User: The target is a STAS/SEC14 domain-containing protein from a BD1-7 clade bacterium.

Target sequence: MLVKIDLGIADNLAYSWSGRISEDDMLRVLTDIRNATADDRKISFYQEIHSFDGIELDALVEKIRLLFDISIRHFKTIVLVTDKKWMHKLALIEDRLFQNVSIQCFSSDKKADAHAFIKAQ

Starting binder: MFFLFSKATQKFVKALKDGGFSSKKQQKLIQKFASKMLKALQRAADDDDDDLFDEDELLEEMIKLIKEAQ

Folding the sequences together gives this model.
């Protein structure tokens, strides 16, 4: 299930995910990313992961296809809120790789800190 | 969705752009790489063990796919 969130900040996309990630859910988010980064604009990107029951193969295919057009340089800040250890590890790996973007992962009990962090960027 | 820019995925996209593959071949390679990524994500999610996700292993699978396609 995908729910769009409004954090009340400019140039931001925010979502809440639970359960299984479908192709349709992924396409909605990817369309929003394409629109928000048009004309070489930079955005911040916020995600909460409440549960993860897998992802459709076609959703991953569409995510990969996005990267033909969109790069890390279109993002200034990426924030993830989750209690999944493997997601924390992935966020650390990506933050180490990309010097010009801040990638931070917060546990669910630090959600207010995550909101404060992304609003300060 | 939350890890749009993984190292393995970005290297894969660059290899497809540079490799001179037909559109049909690119689509097939994208599906194969997505399947390997899905398996890695499902293993990590099933155990929630940060030692089970190995981006270097995914990079090696990407290299094999590109090599075999050339």
């Amino acid at each position: 299930m995908l729910v769009k969130i409004d954090l009340g900040i400019a140039d931001n996309l925010a979502y809440s995910w639970s359960g299984r990630i479908s192709e349709d859910d992924m396409l909605r988010v990817l369309t929003d990313i394409r629109n928000a980064t048009a004309d070489d604009r930079k955005i911040s990107f916020y995600q909460e992961i409440h549960s993860f029951d897998g992802i459709e193969l076609d959703a991953l295919v569409e995510k990969i296809r996005l990267l033909f057009d969109i790069s890390i340089r279109h993002f200034k800040t990426i924030v993830l809120v989750t209690d999944k250890k493997w997601m924390h590890k992935l966020a650390l790996i990506e933050d180490r790789l990309f010097q010009n973007v801040s990638i931070q992962c917060f546990s669910s009990d630090k959600k207010a800190d995550a909101h404060a962090f992304i609003k300060a960027q | 969705m939350f890890f749009l820019f993984s190292k393995a995925t970005q290297k894969f996209v660059k290899a497809l752009k540079d490799g001179g593959f037909s559109s049909k071949k690119q689509q097939k390679l994208i599906q194969k790489f997505a399947s390997k990524m899905l398996k890695a994500l499902q293993r990590a999610a099933d155990d929630d063990d940060d030692d089970l996700f190995d981006e270097d292993e995914l990079l090696e699978e990407m290299i094999k796919l590109i090599k075999e396609a050339q």

Expert: All structures and outcomes here are computational predictions, not measurements.

User: What does K7F do in the binder's first helix?

Expert: It is expected to make a much weaker binder. K7 rests against target L97, but with phenylalanine there, no reliable pose emerges. The contacts don't explain why.

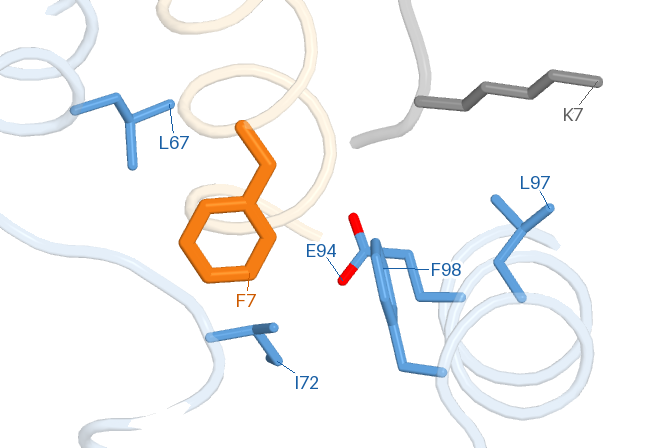
K7F overlaid on the earlier pose near target L97 and F98, with the old side chain gray, the new orange and target residues blue. Only one of the repeated predictions is pictured each time, with dashes for its possible hydrogen bonds; the text follows the consensus of the predictions, so the two can differ.

User: And Q10M, in the same helix?

Expert: A stronger binder is expected, and it becomes the current lead. Both side chains touch target F98, but nonpolar methionine probably suits that aromatic ring better than a polar amide does.

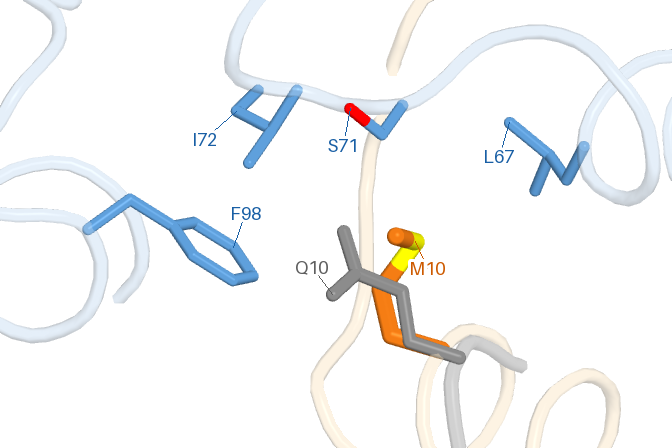
Q10M beside target L67, S71, I72 and F98.

User: What about Q31R with D50A?

Expert: This pair is predicted to bind more strongly and is kept. In the second helix, Q31 only grazed the target, whereas R31 lies against target L57 and V61 and forms a salt bridge with D58. Loop residue 50 trades a backbone hydrogen bond to target K89 for packing against W86, K89 and L90. Either mutation could be responsible.

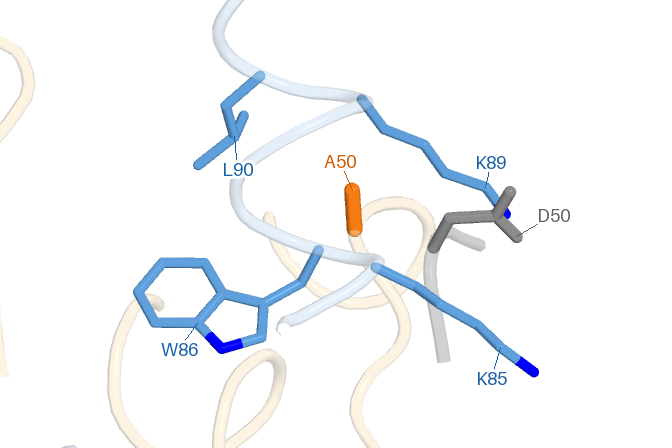
D50A beside target K85, W86, K89 and L90.

User: How do L4P and K7F fare together?

Expert: The expectation is a weaker binder. P4 replaces leucine's packing on target K63 with a backbone hydrogen bond, and F7 engages target E94, L97 and F98. However, binder F5 loses target L67, I72 and F75, which may outweigh those gains.

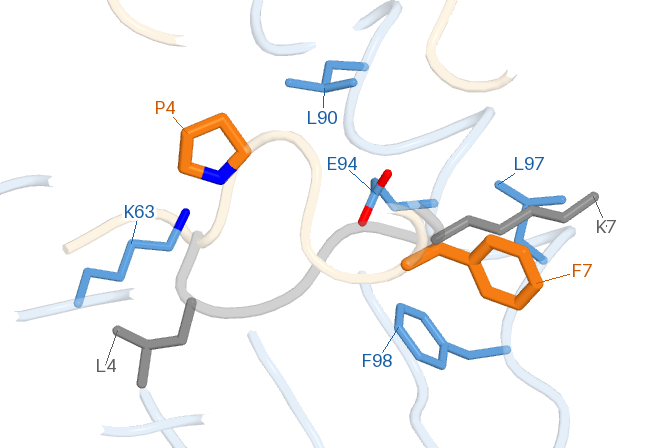
L4P and K7F near target K63, E94, L97 and F98, with the old binder overlaid on the new pose.

User: And F2D with L41M?

Expert: Predicted binding is much weaker. Residue 2, in the N-terminal loop, makes only glancing contacts either way, though aspartate brings a possibly unwelcome charge near target I78 and E94. In the second helix, M41 keeps target L60 but loses W86.

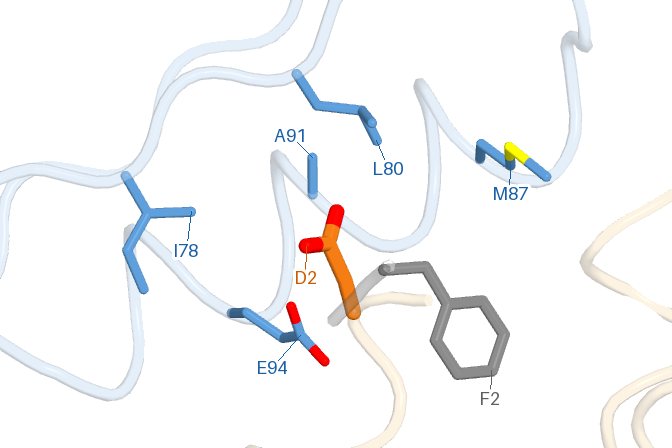
F2D near target I78, L80 and E94, with the old binder overlaid on the new pose.

User: What happens with S6L?

Expert: It is expected to bind far more weakly. This loop serine just brushes target E94, and the leucine variant has no dependable pose. A bulky side chain may not fit here.

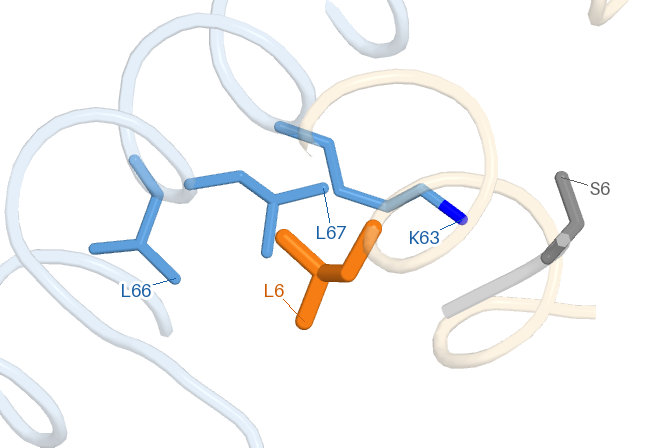
S6L overlaid on the earlier pose near target K63, L66 and L67.

User: What about K7F with L41I?

Expert: Together they are expected to make a stronger binder, which becomes the current lead. F7 settles against target L97, which lysine was only skimming. I41 keeps target L60 and W86 and adds F52, so its branched shape may fill that hydrophobic patch better. The credit can't be divided, but K7F's effect evidently depends on context.

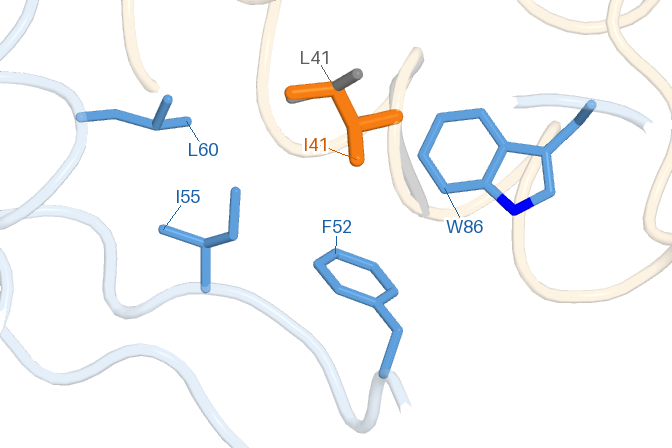
L41I beside target F52, I55, L60 and W86.

User: How about M1F and K17V?

Expert: A much weaker binder is predicted, with no trustworthy pose. Binder M1 made a backbone hydrogen bond to target Q47, while K17 lay against target F68 and hydrogen-bonded to its backbone. Valine's side chain cannot make that bond, though either mutation could be the cause.

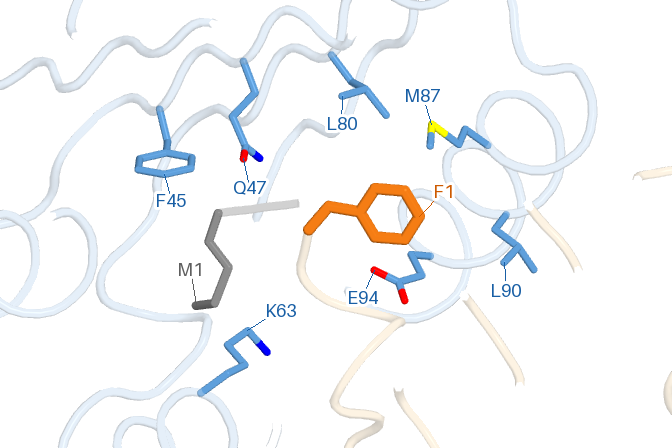
M1F overlaid on the earlier pose near target F45, Q47 and K63.

User: And F3G with Q27D?

Expert: This variant is expected to bind more weakly. Binder D27, where glutamine had no lasting contact, forms a salt bridge with target R65. But glycine removes the loop's ring from target W86, M87 and L90, probably leaving hydrophobic surface uncovered.

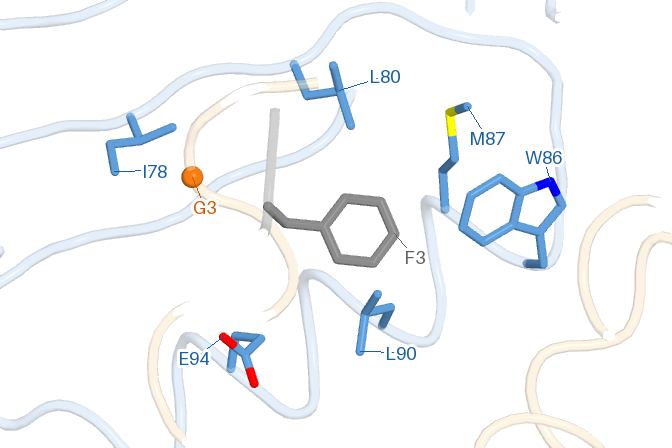
F3G beside target W86, M87 and L90.

User: What if F3G comes with S6L?

Expert: Expected binding drops sharply, and no credible pose remains. Binder F3's packing on target W86, M87 and L90 is removed, along with the small serine beside target E94. S6L alone also unsettled an earlier lead, so it may be sufficient here.

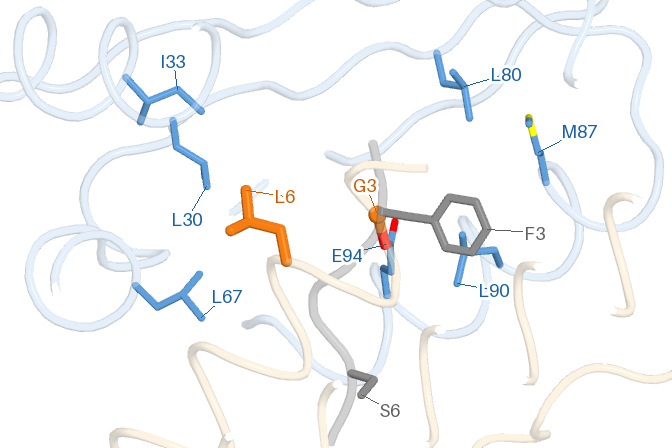
F3G and S6L near target L67, M87, L90 and E94.

User: What do F5D and L38M do?

Expert: They give a weaker binder in the predictions. Binder F5 nestles among target L67, I72, F75 and F98, whereas aspartate hardly engages the target, presumably because charge suits that pocket poorly. In the second helix, M38 keeps target L57 and L60 but loses I55.

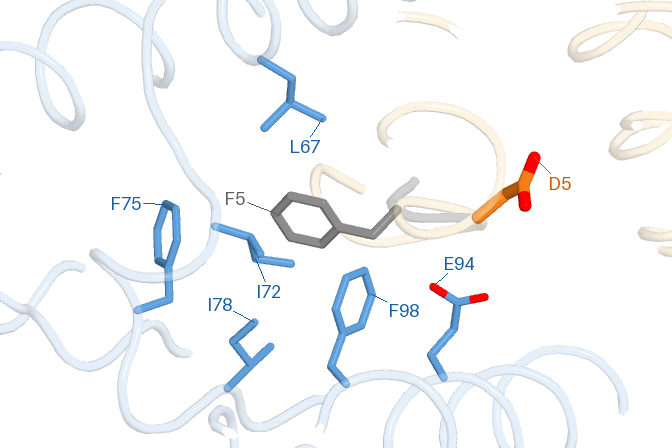
F5D beside target L67, I72, F75 and F98.

User: And F5Y with K17I?

Expert: The pair is expected to be a far weaker binder, without a reliable pose. Tyrosine adds a hydroxyl to the ring occupying the target's hydrophobic pocket, and isoleucine removes lysine's hydrogen bond to target F68. Both are plausible causes.

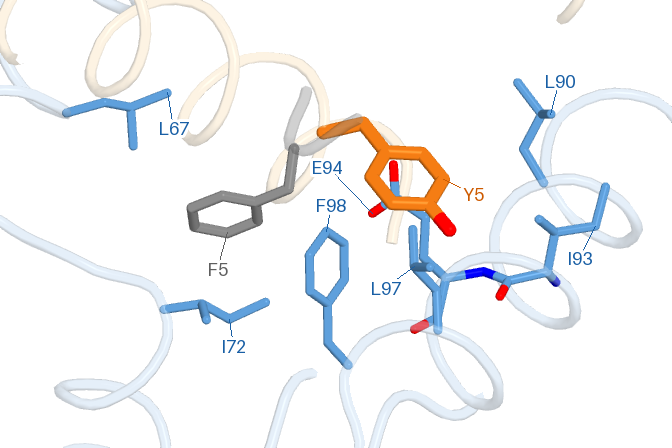
F5Y overlaid on the earlier pose near target L67, I72 and F98.

User: What does L4P do alone?

Expert: Weaker binding is predicted. P4 keeps the backbone hydrogen bond to target K63 and gains W86 and L90, but binder F5 leaves target L67, I72 and F98. In this design, proline's rigidity may pull its neighbor out of place.

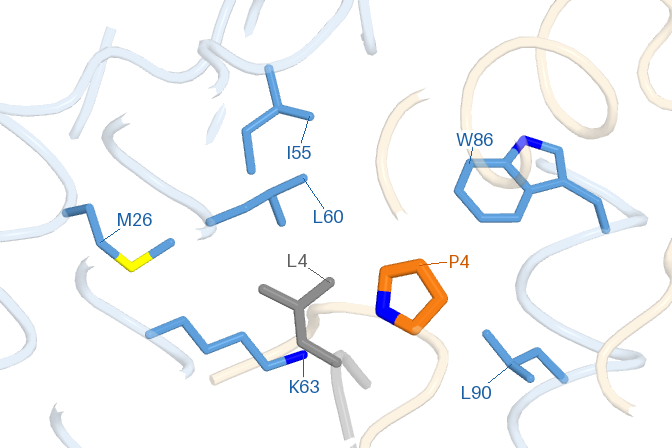
L4P beside target K63, W86 and L90.

User: How about F12L with Q27D?

Expert: That is expected to be a much weaker binder. Shrinking F12 in the first helix loses its contact with target I64, and binder F5 slips from target L67, I72 and F98. D27 again pairs with target R65, evidently without compensating.

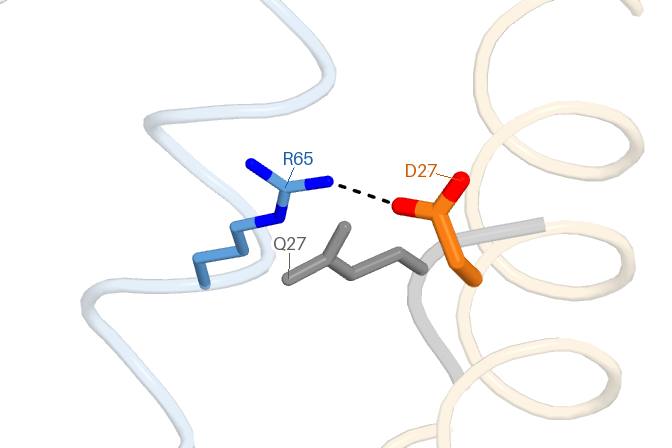
Q27D beside target R65.

User: What about L4P, Q26I, K28T and L38Q together?

Expert: The combination is expected to be a stronger binder and becomes the current lead. P4 adds target L90, this time without costing binder F5 its pocket. In the second helix, I26 presses on target F68, which glutamine only brushed. Q38 stays against target L57 and L60 and swaps packing on I55 for a hydrogen bond to its backbone. Residue 28 has no stable contact either way. Binder F2 also gains target L30, K63 and L66, but no single mutation can be credited.

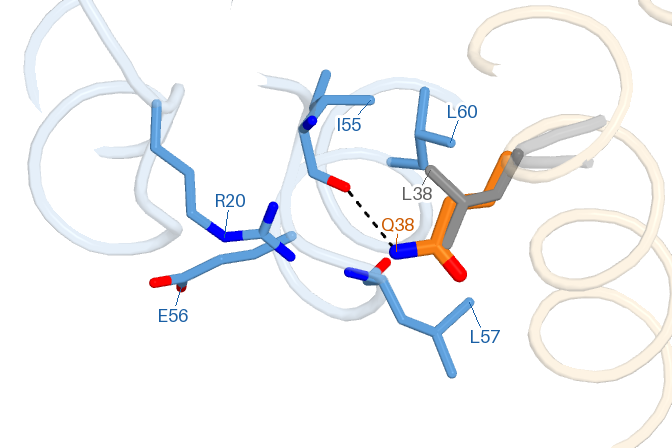
L38Q beside target I55, E56, L57 and L60.

User: And F3G with E55M?

Expert: A weaker binder is expected, so the current lead stands. In the third helix, M55 turns a like-charge approach to target E94 into packing. That possible benefit seems outweighed as glycine gives up target L80, M87, L90 and A91, and binder F5 loses target L67 and I72.

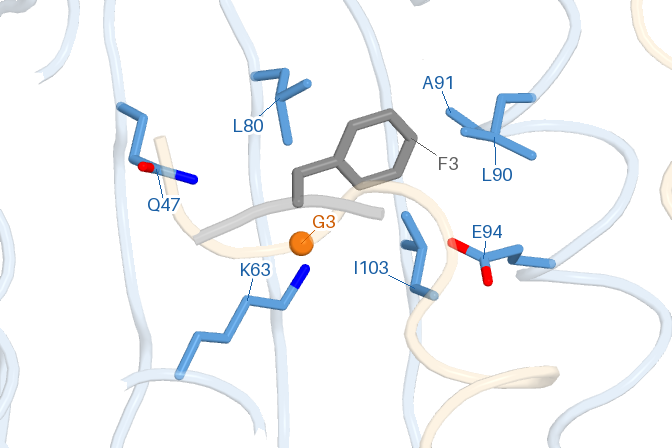
F3G beside target L80, L90, A91 and E94.

User: Which design is best overall?

Expert: The design from trial 15 is expected to be a much stronger binder than the start, and its interface is confidently predicted. It carries L4P, K7F, Q10M, Q26I, K28T, Q31R, L38Q, L41I and D50A.

Final binder: MFFPFSFATMKFVKALKDGGFSSKKIQTLIRKFASKMQKAIQRAADDDDADLFDEDELLEEMIKLIKEAQ

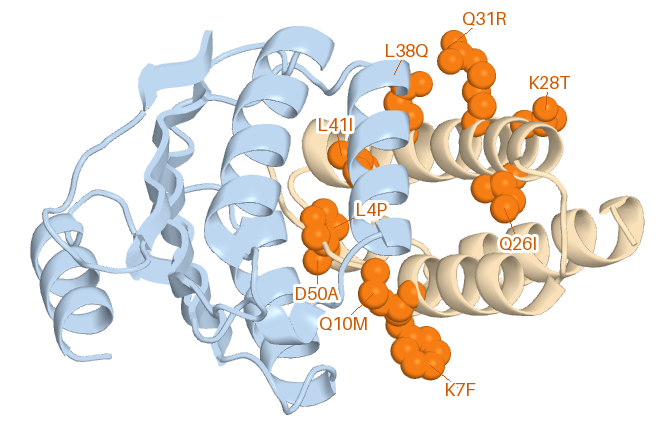
The final complex, with the target pale blue, the binder pale orange and side chains that differ from the start as orange spheres.

User: What does this target want from a binder?

Expert: The predictions favor large nonpolar side chains in the N-terminal loop. Binder M1 reaches target W17, I21 and F52, and F2 reaches target L30, F45 and L66. Binder F3 covers target L80, M87 and L90, while F5 sits among target L67, I72 and F98.

Along the helices, they favor methionine at binder position 10 against target F98, the clearest single gain. The best design also has F12 on target I64, I26 on target F68 and I41 on target F52 and L60, with the small loop residue A50 on target W86. Polar side chains have specific partners: binder R31 with target D58, and binder K17 and Q38 with the backbones of target F68 and I55.

The predictions disfavor leucine at binder position 6 and mutations that dislodge F5. Variants with glycine at 3, aspartate at 2, 5 or 27, tyrosine at 5, leucine at 12, phenylalanine at 1 or branched residues at 17 also fare worse, though always alongside another mutation. P4 and F7 each lose alone yet appear in the best design, so they need judging in context.